# A minibinder against phosphoribosyl-ATP pyrophosphatase

The starting design was a 76-residue, three-helix minibinder that lay against a largely helical face of a bacterial phosphoribosyl-ATP pyrophosphatase.

Target sequence: MTEQNHILDAVYGVILARKATQTENSYTASLMRKGLDSVLKKVGEEATELVIAGKGGVADEVVYEAADLFFHTLLLLSYQDIPLERVYTELRRRFGISGIDEKNSRTT

Starting design: VSAEERRDLRLMAALGRQQAALYAFLGQKENGEEFLRTLRRKIRRRFPDAGRAERYAQEFARAFREELARLRRAQQ

All structures and binding effects here are model predictions, and experiments might show something different.

The binder's M12, L15, L39, I43, F47 and F60 gathered around the target's I52 to form a hydrophobic centre. Nearby, binder Q19 and Y23 hydrogen-bonded to target T48 and E45, respectively. Salt bridges lay further out: binder D8 paired with target K55, binder E30 with target K41, and binder K42, R45 and R46 with an acidic patch formed by target E49, E61 and E65.

Each round applied one or more swaps to the template, meaning the best design so far. Swaps always refer to binder residues.

## 1. L15→F, L22→Q and L26→M

Three leucines on helix 1 were replaced. L15 had touched target V51 and I52, L22 had covered target G44, and L26 had rested against target D37, L40 and K41. In this variant, the predicted bond with the target was far weaker than in the template. No reliable bound arrangement emerged. The leucines may have provided a close nonpolar fit, but their contributions could not be separated.

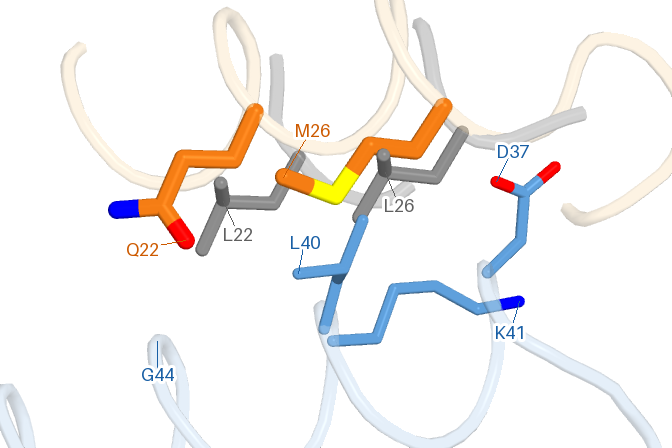
L26→M and L22→Q are shown with old side chains in gray, new ones in orange, and target D37, L40, K41 and G44 in blue. Throughout, dashed lines are the polar contacts of just the one model drawn; some don't hold up in repeat predictions, and the text doesn't count them.

## 2. F47→I

The binder's loop residue F47 had lain against target I52, K55 and G56. With F47→I adopted, the target was expected to be held more weakly. The new contacts were uncertain. Isoleucine is also hydrophobic, so the ring's reach or flat shape probably mattered.

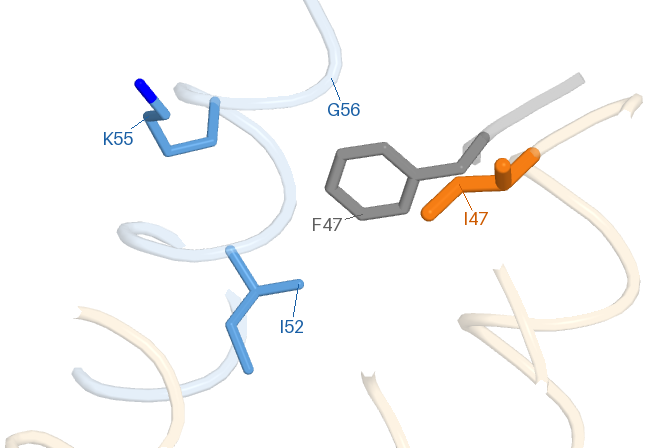
F47→I is shown beside target I52, K55 and G56.

## 3. G27→S, E30→H and K42→I

In the binder's first loop, G27 had grazed target D37 and E30 had paired with target K41. On helix 2, K42 had formed salt bridges with target E49 and E65. The predicted consequence of the three swaps was weakened binding. The variant could not be placed with confidence. Removing two complementary charges was a plausible cause, though the loop may also have needed glycine's flexibility.

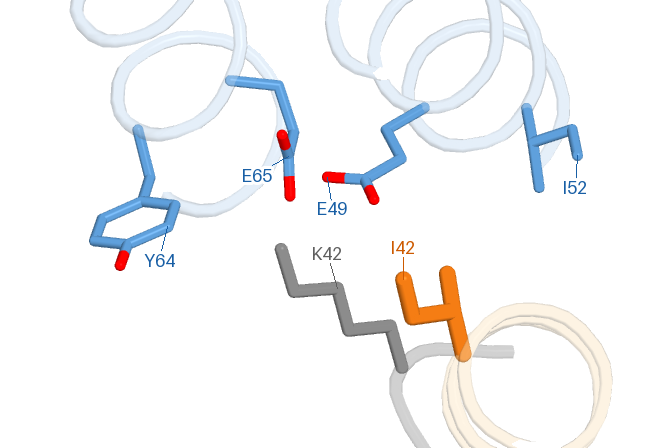
K42→I is shown with target E49, I52, Y64 and E65.

## 4. F35→G, L39→I and I43→L

Along binder helix 2, F35 had touched target E45, while L39 and I43 had met target I52. The variant's modelled interaction lost strength against the template. Its position on the target was unresolved. Glycine removes the ring and tends to destabilize helices, but altered branching at the other two sites could also have contributed.

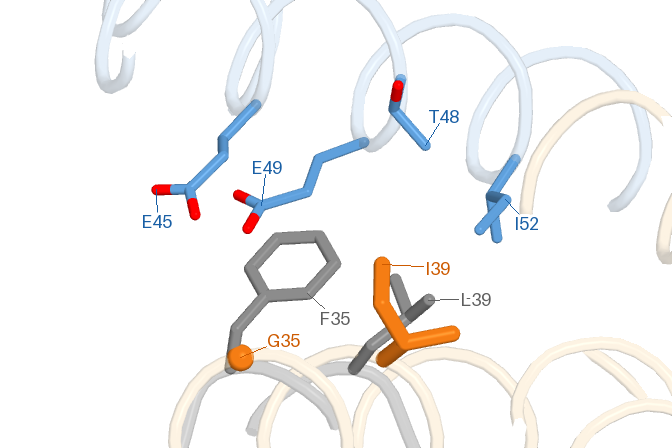
L39→I and F35→G are shown near target E45, T48, E49 and I52.

## 5. M12→Y

M12, on binder helix 1, had leaned on target I52. Applied to the template, M12→Y yielded what was predicted to be a looser binder. There was no dependable structure to inspect, but a rigid ring with a polar tip may have suited the hydrophobic centre less well than flexible methionine.

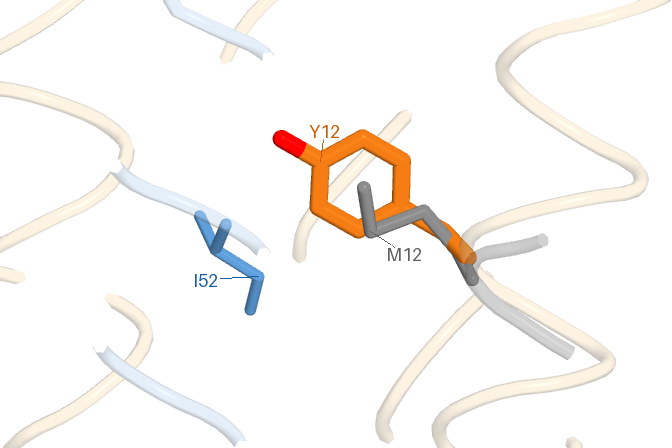
M12→Y is shown next to target I52.

## 6. Q18→F, Q19→N and R46→E

On binder helix 1, Q18 had made no lasting contact, while Q19 had touched target E45 and hydrogen-bonded to target T48. On helix 2, R46 had contacted the target's A53, hydrogen-bonded to its E49 backbone and formed salt bridges with its E61 and E65. In this variant, the computed bond with the target was stronger than in the template, and all three swaps were carried forward.

F18 now covered target G44, and N19 both touched and hydrogen-bonded to target T48. Binder L15 and Y23 gained packing against target T48 and E45, respectively. E46 still touched target A53 and E61, but brought a negative charge close to target E61 and E65. Better packing along helix 1 may have outweighed that repulsion, although no single swap could be credited.

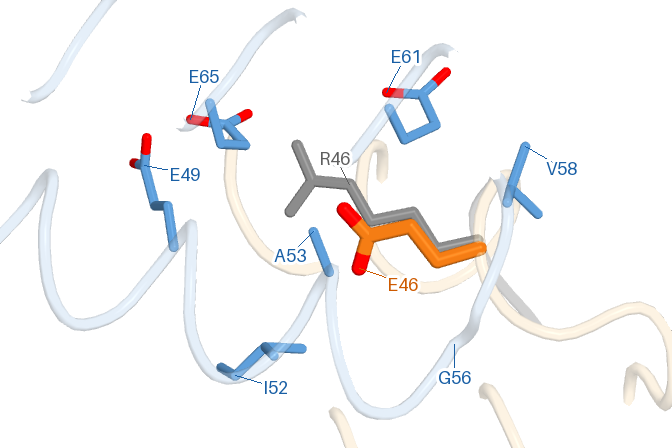
R46→E is shown among target E49, A53, E61, E65 and their neighbours.

## 7. I43→Y

I43, on binder helix 2, had sat against target I52. With I43→Y in place, the target was predicted to be held more weakly. Y43 still reached target I52, but binder M12, L15 and F60 all lost contact with it. The larger ring appeared to crowd its neighbours away from their shared partner.

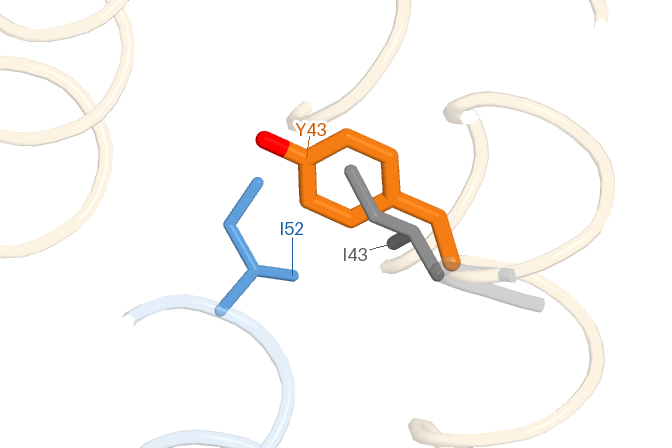
I43→Y is shown beside target I52.

## 8. F35→D

The ring of F35, on binder helix 2, had rested on target E45. The modelled consequence of F35→D was greatly weakened binding. No convincing complex formed. Aspartate removed the broad packing surface and would have put a negative charge near a glutamate, and either change could have been costly.

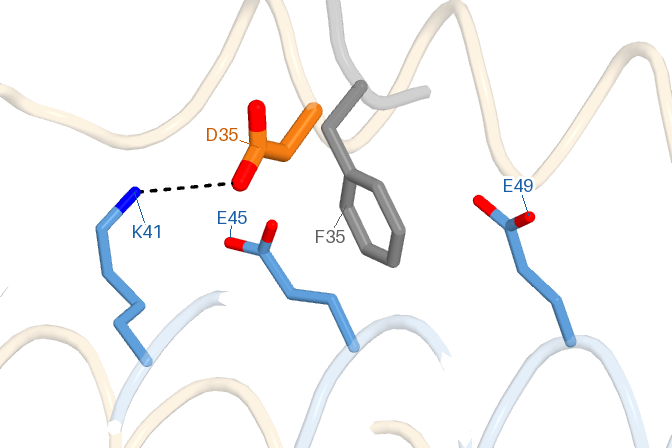
F35→D is shown with target K41, E45 and E49.

## 9. L26→V

L26, at the end of binder helix 1, had spanned target D37, L40 and K41. The variant's predicted interaction lost a great deal of strength against the template. V26 touched target D37 and K41 but no longer reached L40. Its shorter reach, perhaps together with valine's lower preference for helices, was the likely reason.

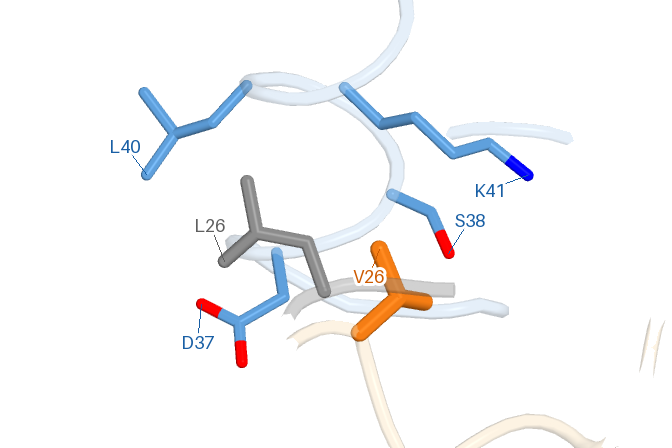
L26→V is shown against target D37, S38, L40 and K41.

## 10. Y23→R

Y23, on binder helix 1, had contacted target K41 and E45, hydrogen-bonding to the latter. Y23→R yielded a binder predicted to be tighter, which became the template.

R23 formed a salt bridge with target E45 and still lay along target K41, despite their like charges. Binder Q28 gained a hydrogen bond to target S38 and contact with target K41, while binder N19 lost its packing against target T48 but kept the hydrogen bond. The charge pair and the added loop contacts probably outweighed those costs.

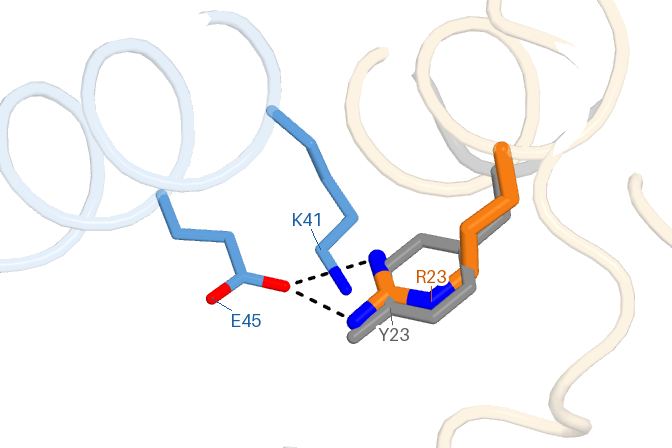
Y23→R is shown with target K41 and E45.

## 11. L26→V, Q28→D and F35→M

Binder L26 had touched target D37, L40 and K41. In the following loop, Q28 had hydrogen-bonded to target S38 and lain against it and K41, while F35 on helix 2 had met target E45. In this variant, the computed bond with the target was much weaker than in the template. Its contacts could not be assigned reliably. L26→V had already been costly alone in round 9, so the share of the other swaps stayed unknown.

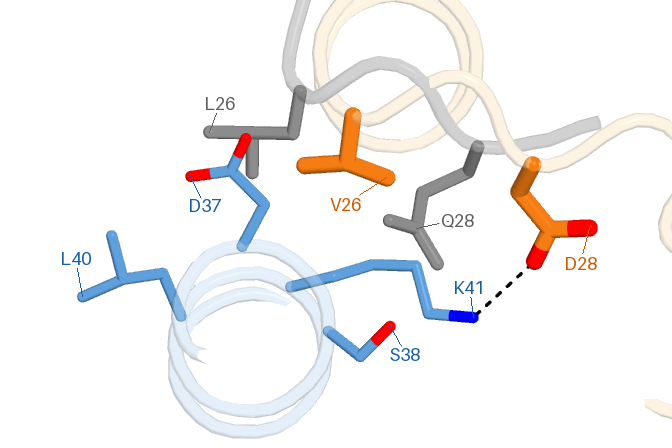
L26→V and Q28→D are shown near target D37, S38, L40 and K41.

## 12. E46→F

The binder's E46, on helix 2, had touched target A53 and E61, with its charge near target E61 and E65. With E46→F adopted, the target was expected to be held more tightly, and this variant became the template. F46 packed against target I52, A53, E61 and E65. It probably helped by removing repulsion and extending the hydrophobic centre, since even glutamates offer a ring some nonpolar carbons to rest on.

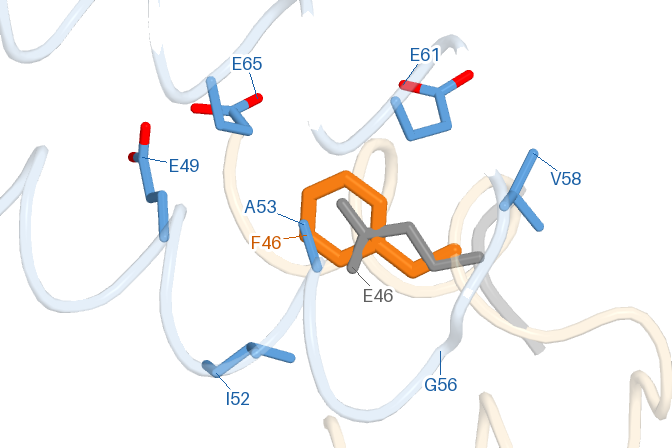
E46→F is shown among target I52, A53, E61, E65 and nearby residues.

## 13. L15→D, K42→E and R45→M

L15, on binder helix 1, had contacted target T48 and I52. On helix 2, K42 had formed salt bridges with target E49 and E65, and R45 with target E61. The predicted consequence was sharply weakened binding. No trustworthy placement was found. Charge in the hydrophobic centre, a reversed charge facing the acidic patch and a lost salt bridge were all possible causes.

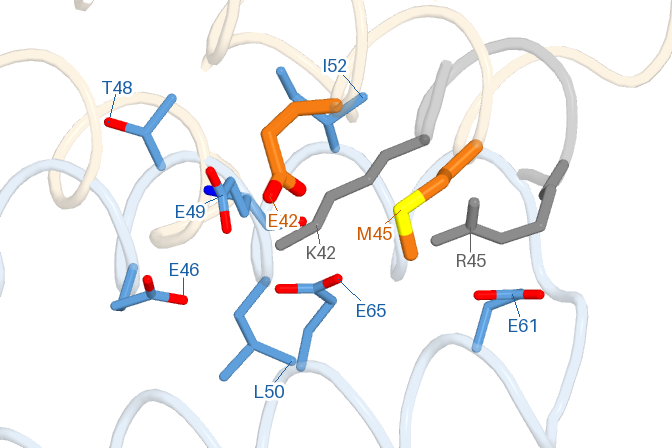
K42→E and R45→M are overlaid on the template's pose, near target residues including E49, E61 and E65.

## 14. N19→W, L26→Y and F46→H

On binder helix 1, N19 had hydrogen-bonded to target T48, and L26 had met target D37, L40 and K41. On helix 2, F46 had covered target I52, A53, E61 and E65. The variant's modelled interaction lost much strength against the template. How it would sit remained unclear. Two bulky rings may have crowded helix 1, and the more polar histidine may have packed less well than phenylalanine.

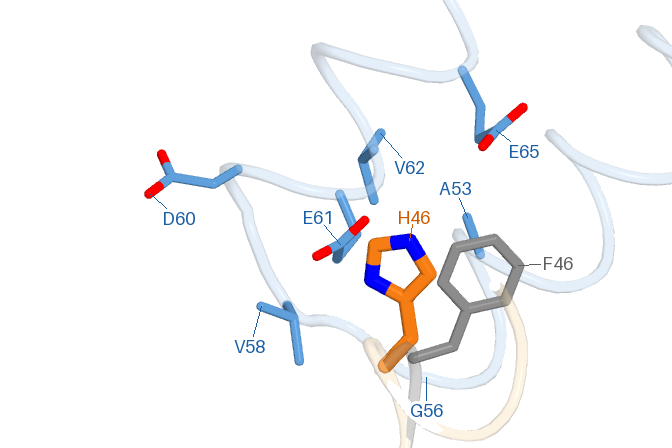
F46→H is overlaid on the template's pose, near target residues including A53, E61 and E65.

## 15. N19→Y

N19, on binder helix 1, had made a hydrogen bond to target T48. N19→Y yielded a binder predicted to be far looser. Y19 instead touched and hydrogen-bonded to target E45. Binder R23 lost its salt bridge to that glutamate, and binder Q28 lost its hydrogen bond to target S38. The longer side chain seemed to compete with R23 for the same partner.

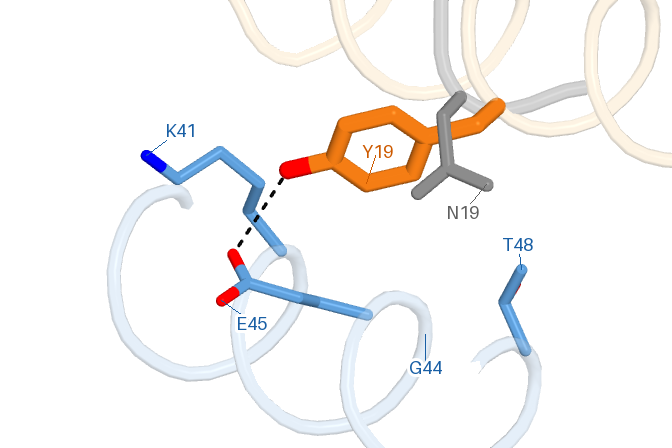
N19→Y is shown with target K41, G44, E45 and T48.

## 16. M12→F, L26→Y and F35→Y

On binder helix 1, M12 had touched target I52, and L26 had reached target D37, L40 and K41. On helix 2, F35 had lain on target E45. In this variant, the predicted bond with the target was far weaker than in the template.

F12 and Y35 kept the same partners, but Y26 touched only target D37. Target K41 also lost its packing with binder R23 and its salt bridge with binder E30, and binder Q28 no longer hydrogen-bonded to target S38. The losses clustered around position 26, suggesting that tyrosine fitted poorly there, although that swap was never tested alone.

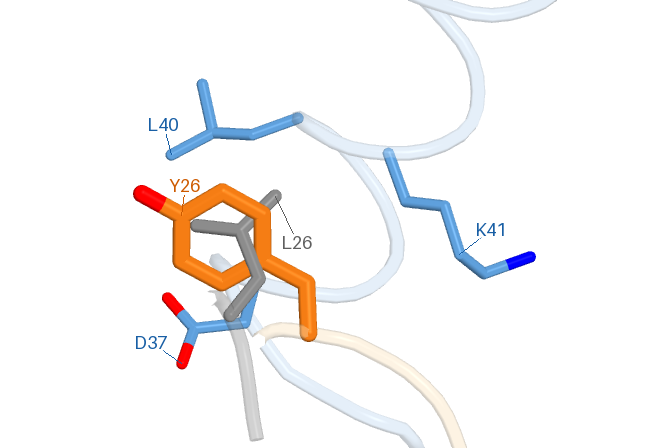
L26→Y is shown beside target D37, L40 and K41.

## The final design

The best design was the template from round 12, which differed from the start by Q18→F, Q19→N, Y23→R and R46→F. It was predicted to bind far better than the starting design, and its interface was modelled with confidence.

Final sequence: VSAEERRDLRLMAALGRFNAALRAFLGQKENGEEFLRTLRRKIRRFFPDAGRAERYAQEFARAFREELARLRRAQQ

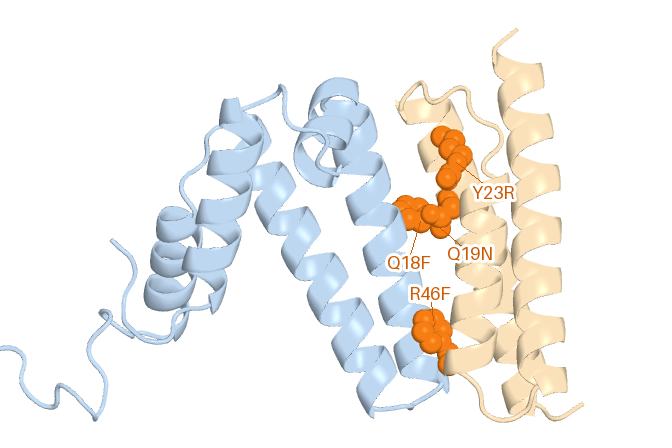
The final complex is shown with the target in pale blue, the binder in pale orange and the side chains that differ from the start as orange spheres.

## What this target wants from a binder

The predictions favored a closely fitted hydrophobic cluster around target I52, built from binder M12, L15, L39, I43, F46, F47 and F60. Shape appeared to matter, since tyrosine at 12 or 43 and isoleucine at 47 each lowered predicted binding. At binder position 46, phenylalanine was preferred to glutamate, but it was never compared directly with arginine.

Along the target's helix from D37 to T48, the favored binder had nonpolar F18 and L22 over target G44, leucine at 26 reaching target L40, and phenylalanine at 35 against target E45. A compact hydrogen-bonding residue at 19 served target T48, leaving target E45 free for arginine at 23. Binder Q28 added a hydrogen bond to target S38.

At the edges, the favored design kept binder D8 and E30 opposite target lysines, and binder K42 and R45 opposite target glutamates, though none of these was tested alone. Among single swaps, the predictions argued most strongly against shortening L26 to valine, placing aspartate at 35 and enlarging N19 to tyrosine.